# Editing a minibinder against a cupin type-2 domain-containing protein

The target is a cupin type-2 domain-containing protein from Mycoplasmopsis bovigenitalium.

Target sequence: MKSNINIECNFIELLQTLNINNGEEYTHKIIDSGKNRVEIIYSKNASTNWLEENNIELAFLIKGEAKILDSNNKIYNLKQGDCLRINSNQRHKVLNTSTDAIWIAIHLEENND

Starting binder, the first template: SMSVEEIIEMIMEMFEEAREAAGVETEEEAEERRRRRASSSRGGGMSEAEEEAEEERRMLLLLALLLQILIAVLLQQQ

Predicted structure:
Amino acid sequence: MKSNINIECNFIELLQTLNINNGEEYTHKIIDSGKNRVEIIYSKNASTNWLEENNIELAFLIKGEAKILDSNNKIYNLKQGDCLRINSNQRHKVLNTSTDAIWIAIHLEENND
Amino acid sequence: SMSVEEIIEMIMEMFEEAREAAGVETEEEAEERRRRRASSSRGGGMSEAEEEAEEERRMLLLLALLLQILIAVLLQQQ
């Protein structure tokens, strides 16, 4: 009997079918429960405006490279396999990514109510 | 139920374990392998590009497995 672990899809093949314009990113939501989100993000030489959310984000860089700027002008140079933790209400922006960047972003609500 | 910090710790532990199980190297391990390769003039059966593609495939497999686990864990926290 095979194990209960299955590969449901090939993410490389999914990327090959996406038509992402240079400078853009495409977000594929896995979980969106209102409180918690899990997303796969495909980025092609992407940059963003300043972002800020009222949740904690773990950003895993799966493939490629990226540079993130925080509100204190600190630059985080991310390589494949790095995880960046962004606490609630910390402003940040993507300065740039490589042409083939893939992320998993996990957003966790701080439930203090 | 688990606090957000406990959830984060579990996620990071699961990622590290999955990375090791899939054979995905840390930056330090990858640098060490590159140093050993540089000292050898013979490349064996795989090119550097093929080796990088294989490592990339392992990383993507690791993340597919991790996503399945994270989905199960996070839905349970509801």

All structures and binding outcomes here are computed predictions, and none comes from an assay.

## Q78L

Between the template and the Q78L candidate, neither is predicted to bind better. The binder's last residue makes no lasting target contact as glutamine or leucine, so the added hydrophobic surface has no partner. The template stays.

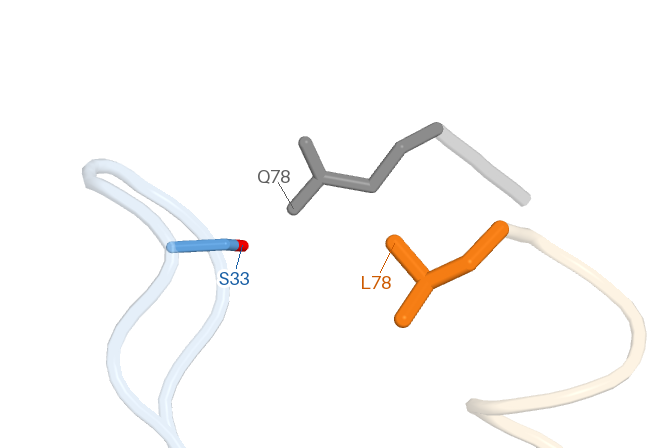
Close-up of Q78L with target Ser33, showing the old side chain in gray, the new one in orange and target residues in blue. Throughout, dashed lines are the polar contacts of just the one model drawn; the text follows the consensus of the predictions, so the two can differ.

## A64V

With A64V on the binder, predicted affinity matches the template's. Ala64, in helix 3, has no stable contact, and valine only grazes target Ile7, apparently too lightly to matter. The edit is not kept.

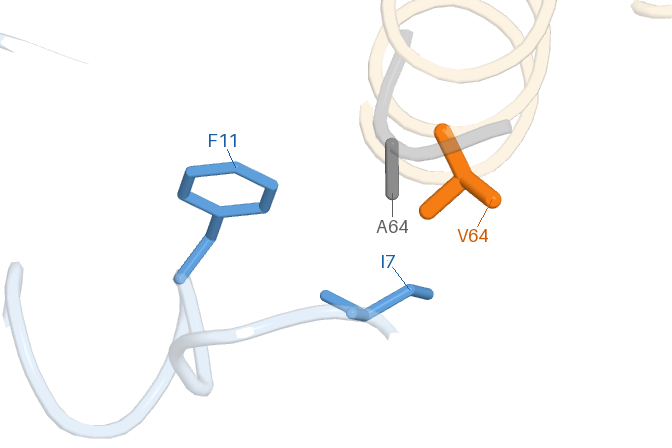
Close-up of A64V with target Ile7 and Phe11.

## F15L

The F15L edit reduces predicted affinity. Binder Phe15, in helix 1, packs against Phe60 on a target strand, while the leucine candidate cannot be placed reliably. The smaller side chain may fail to replace the broad contact between aromatic rings. Phe15 stays.

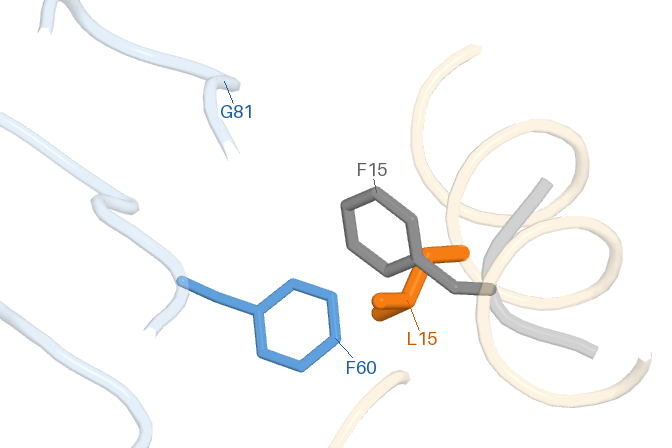
Close-up of F15L with target Phe60 and Gly81.

## I71V

For the I71V candidate, modelled binding is probably unchanged. Ile71, in helix 3, makes no consistent contact, whereas valine meets target Ile31 in a shifted pose. That contact brings no evident gain, and the template stands.

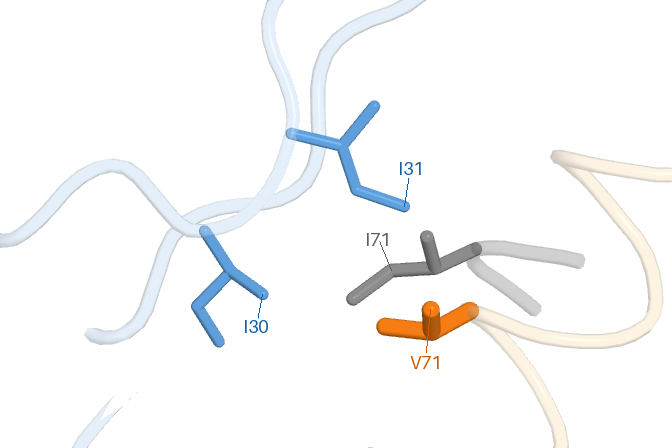
Close-up of I71V with target Ile30 and Ile31.

## E5S, I8F, R19E and E27M

Of the template and the candidate carrying E5S, I8F, R19E and E27M, the template is the better predicted binder. In the template, binder Glu5 forms a salt bridge with target Arg85, and Ile8 rests on target Ile56, Leu58 and Leu108. Binder Arg19 and Glu27 just brush target Gly81 and Lys79, respectively.

The candidate has no dependable pose and is dropped. Losing the charge pair or crowding the patch with phenylalanine could be responsible, but the edits cannot be separated.

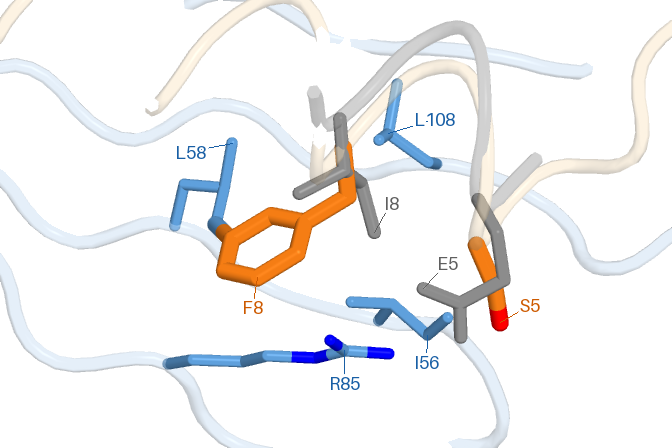
Close-up of I8F and E5S with target Ile56, Leu58, Arg85 and Leu108.

## E56D

E56D leaves computed affinity level with the template's. The shorter acid in helix 3 preserves the salt bridge to target Lys63. The pose shifts, bringing binder Leu66, Leu67 and Leu74 onto target Phe60, Ile30 and Asn36, respectively, without net benefit. Glu56 is retained.

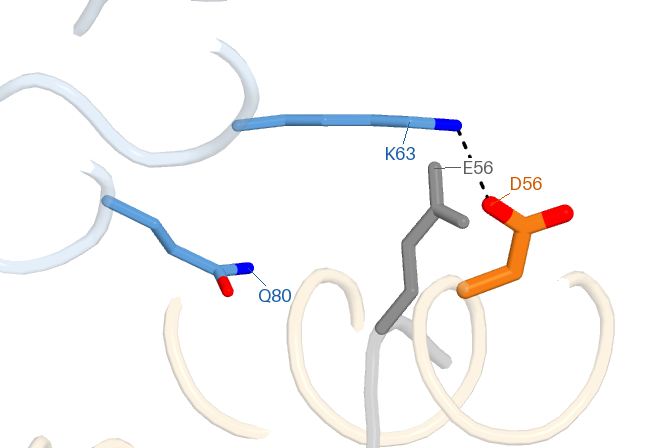
Close-up of E56D with target Lys63 and Gln80.

## E5L

The E5L edit lowers predicted affinity. Leucine cannot reproduce the salt bridge from binder Glu5 to target Arg85, and the candidate's placement becomes uncertain. This isolated edit suggests that the charge pair helps locate helix 1, so Glu5 stays.

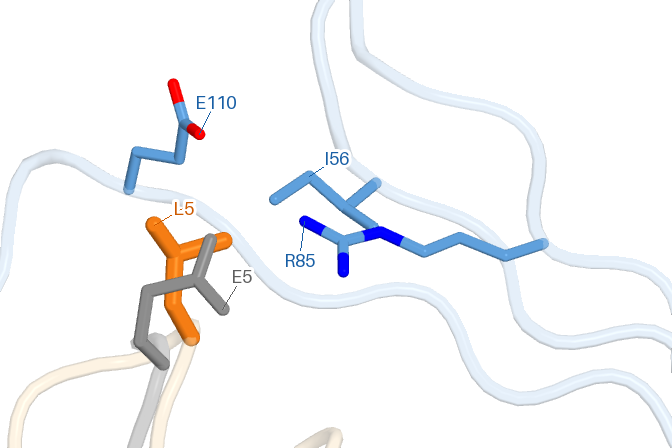
Close-up of E5L with target Ile56, Arg85 and Glu110.

## L67N

For L67N, predicted binding probably holds steady. The pose moves, but neither leucine nor asparagine keeps a target contact from this helix 3 position, which may explain why a polar residue is tolerated in this template. Leu67 remains.

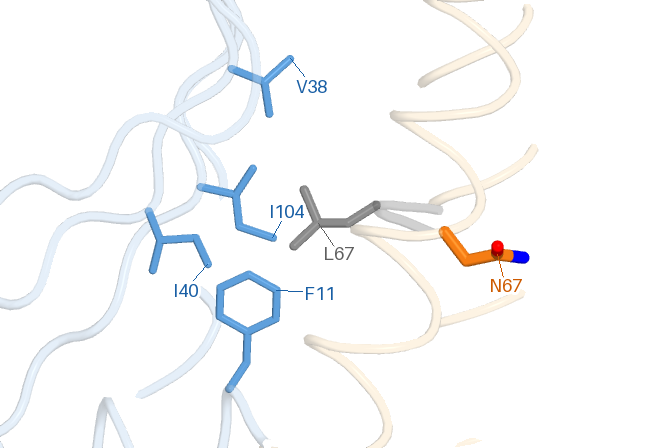
Close-up of L67N with target Phe11, Val38, Ile40 and Ile104.

## I11A

Between the template and the I11A candidate, the model favors the template. Binder Ile11, in helix 1, sits against target Leu58, Phe60 and Ile106. Alanine yields no trustworthy pose, plausibly because a methyl group leaves this hydrophobic patch unfilled. The edit is discarded.

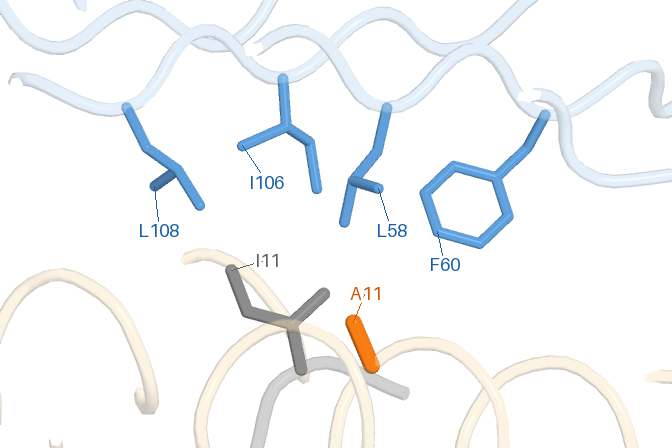
Close-up of I11A with target Leu58, Phe60, Ile106 and Leu108.

## Q68Y

With Q68Y on the binder, predicted affinity falls below the template's. Gln68, in helix 3, has no persistent target contact, yet the tyrosine candidate cannot be positioned with confidence. The contacts do not explain the loss. Gln68 stays.

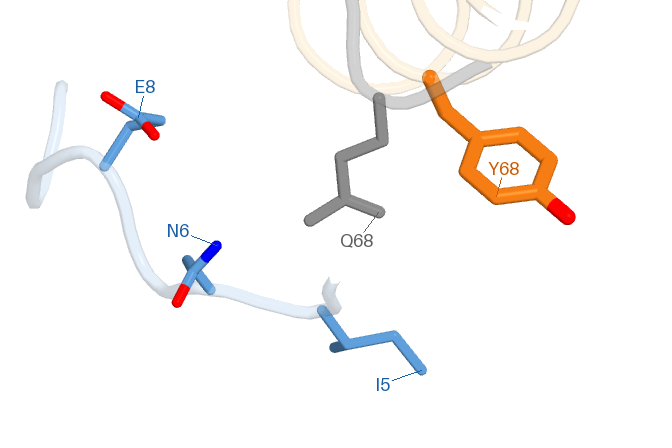
Close-up of Q68Y with target Ile5, Asn6 and Glu8.

## L70V

The L70V edit enhances predicted affinity. Binder Leu70 only skims target Ile31, whereas valine, in a shifted pose, packs against target Val38 and Ile106. Binder Leu63 also gains target Ile40, and Leu66 gains target Phe60. The shorter side chain may let helix 3 settle better onto the hydrophobic strands. This candidate becomes the template.

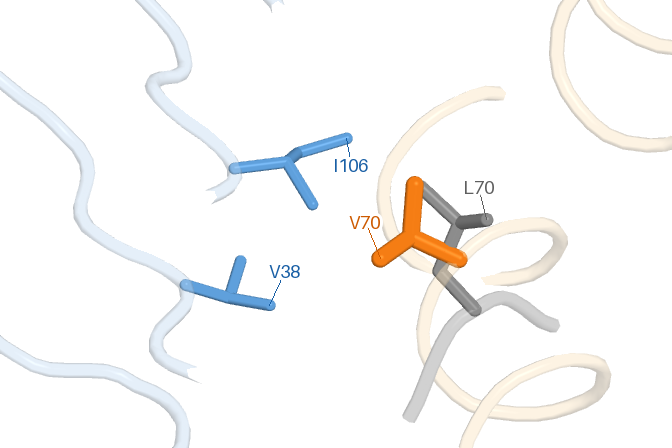
Close-up of L70V with target Val38 and Ile106.

## L66F

For the L66F candidate, modelled binding probably improves. Binder Leu66 contacts target Phe60 and Ile104, and phenylalanine keeps both while reaching Ile106. The ring seems to fill this nonpolar site more completely. Binder Leu62 picks up target Ile62 and Leu67 picks up target Ile40, although Val70 leaves target Val38. The edit is carried forward.

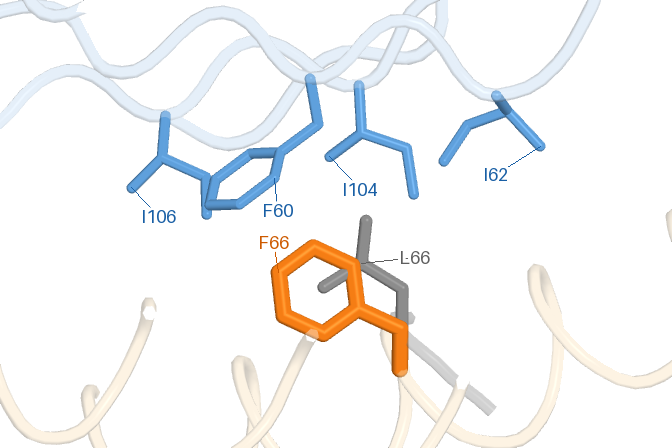
Close-up of L66F with target Phe60, Ile62, Ile104 and Ile106.

## M59I

Of the template and the M59I candidate, the better predicted binder is the candidate. Both side chains pack from helix 3 against target Ile62 and Lys63, so the contacts alone do not account for the gain. Isoleucine is less flexible and might pay less to adopt its bound shape. It joins the template.

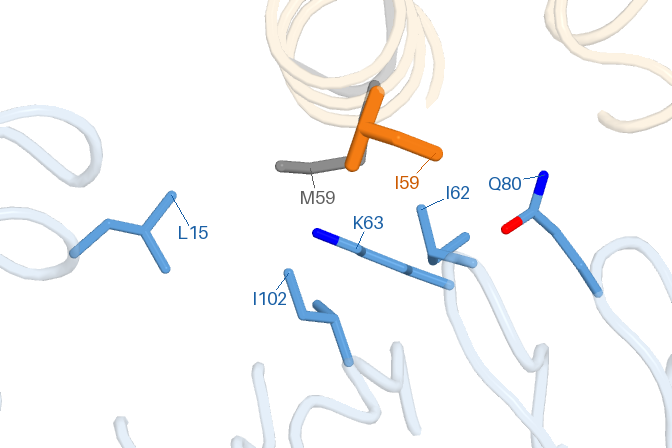
Close-up of M59I with target Leu15, Ile62, Lys63, Gln80 and Ile102.

## F66A

F66A drops predicted affinity far below the template's. Where binder Phe66 covers target Phe60, Ile104 and Ile106, alanine merely grazes Ile104. Helix 1 suffers too: binder Val4 loses target Ile56 and Leu108, and Phe15 loses target Gly81, although Leu63 in helix 3 gains target Ile40. Together with L66F, this suggests that hydrophobic bulk here supports the wider interface. Phe66 stays.

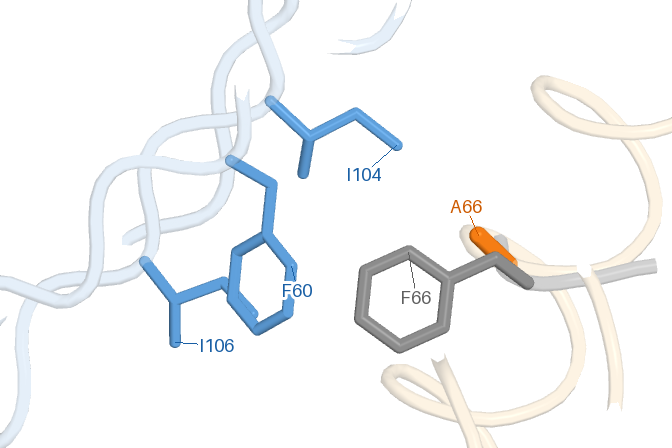
Close-up of F66A with target Phe60, Ile104 and Ile106.

## I7L, I11T, F66V and Q77E

Combining I7L, I11T, F66V and Q77E greatly reduces predicted affinity. In the template, binder Ile7 lightly touches target Leu108 and Gln77 has no regular partner, while Ile11 and Phe66 both lie on target Phe60 and Ile106.

The candidate gives no reliable pose and is set aside. Shrinking positions 11 and 66 is a plausible cause, given the alanine results, but no edit is isolated here.

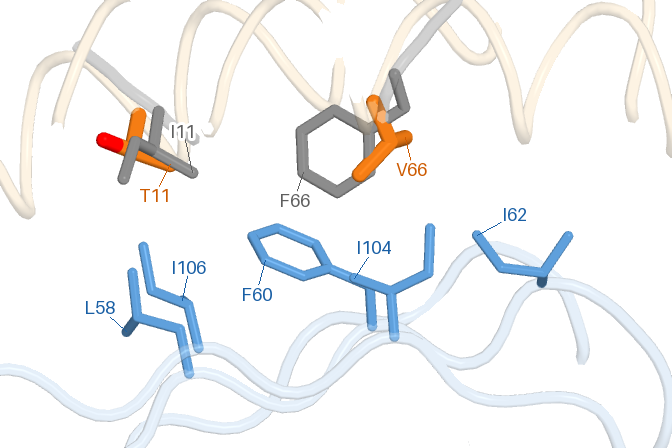
Close-up of F66V and I11T with target Leu58, Phe60, Ile62, Ile104 and Ile106.

## M10A

For M10A, computed binding is probably unaltered. Neither side chain engages the target from this helix 1 position. Binder Val4 loses its contact with target Ile56 at no apparent cost. The template keeps Met10.

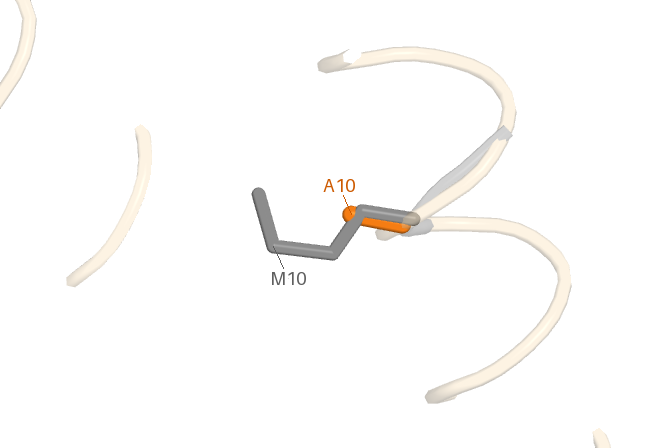
Close-up of M10A, with no target residue near enough to be drawn.

## M12L, L60E, L63I and L65I

Between the template and the candidate with M12L, L60E, L63I and L65I, the candidate is predicted to bind better. Binder Leu12 keeps methionine's contact with target Cys83 and adds Phe60. Binder Glu60 trades leucine's packing on target Phe11, Ile12 and Leu15 for Asn10 and Ile12, a partly polar setting that may suit it. Binder Ile63 retains target Phe11 and Ile62, exchanging Ile102 and Ile104 for Ile40. Position 65 has no stable contact either way.

Elsewhere, binder Glu56 gains target Ile12, Leu67 moves from target Ile40 to Ile30, and Val24 loses target Gln80. No single edit can take the credit, and all four enter the template.

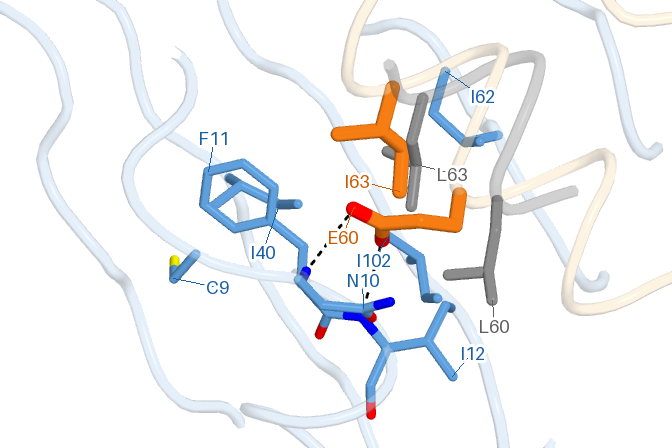
Close-up of L63I and L60E with target Cys9, Asn10, Phe11, Ile12, Ile40, Ile62 and Ile102.

## L67I

With L67I on the binder, predicted affinity is on a par with the template's. Binder Leu67 now packs against target Phe11, Ile30 and Ile104, and isoleucine keeps the latter two. Binder Glu56 loses target Ile12 and Ile71 loses target Ile30, yet these losses appear to matter little. Leu67 stays.

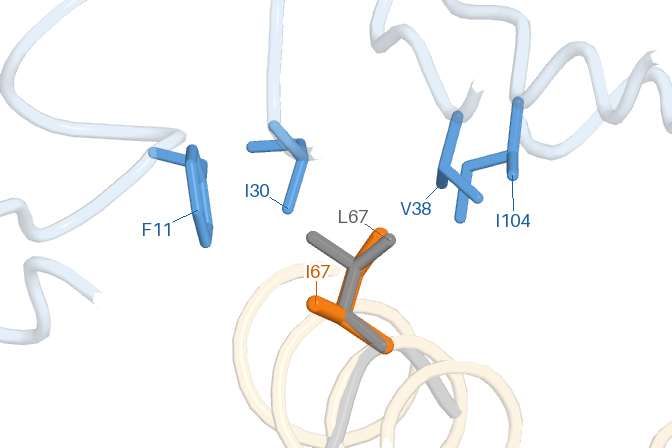
Close-up of L67I with target Phe11, Ile30, Val38 and Ile104.

## The final design

The best design carries M12L, M59I, L60E, L63I, L65I, L66F and L70V. It is predicted to bind far better than the starting binder, with a confidently modelled interface.

Final sequence: SMSVEEIIEMILEMFEEAREAAGVETEEEAEERRRRRASSSRGGGMSEAEEEAEEERRIELLIAIFLQIVIAVLLQQQ

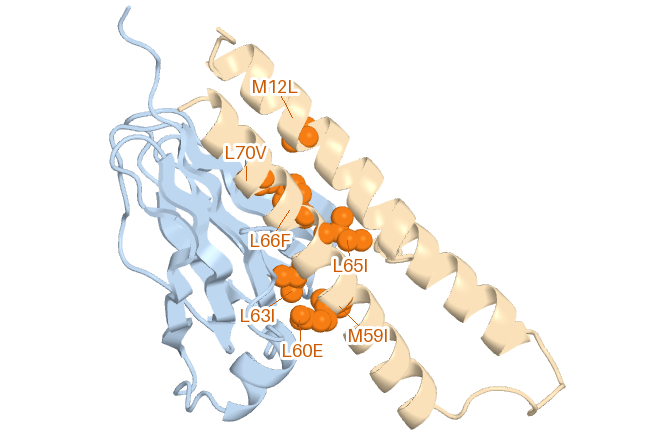
The final complex, with the target in pale blue, the binder in pale orange and side chains that differ from the start as orange spheres.

## What the target wants

The predictions favor nonpolar side chains from binder helices 1 and 3 covering the target's hydrophobic strands around Phe60. On helix 1, they favor a full-sized aliphatic residue at 11, phenylalanine at 15 and glutamate at 5, opposite target Arg85. Binder Val4, Ile8 and Leu12 extend the packing, though none is tested alone.

On helix 3, they favor phenylalanine at 66 against target Phe60, Ile104 and Ile106, compact valine at 70 and isoleucine at 59 beside target Ile62. Binder Glu60 and Ile63 are supported only as part of a group. The edits tried at binder positions 10, 56, 64, 67, 71 and 78 make little predicted difference.

The predictions argue against shrinking binder Ile11, Phe15 or Phe66, replacing Glu5 with a nonpolar residue, or placing tyrosine at 68.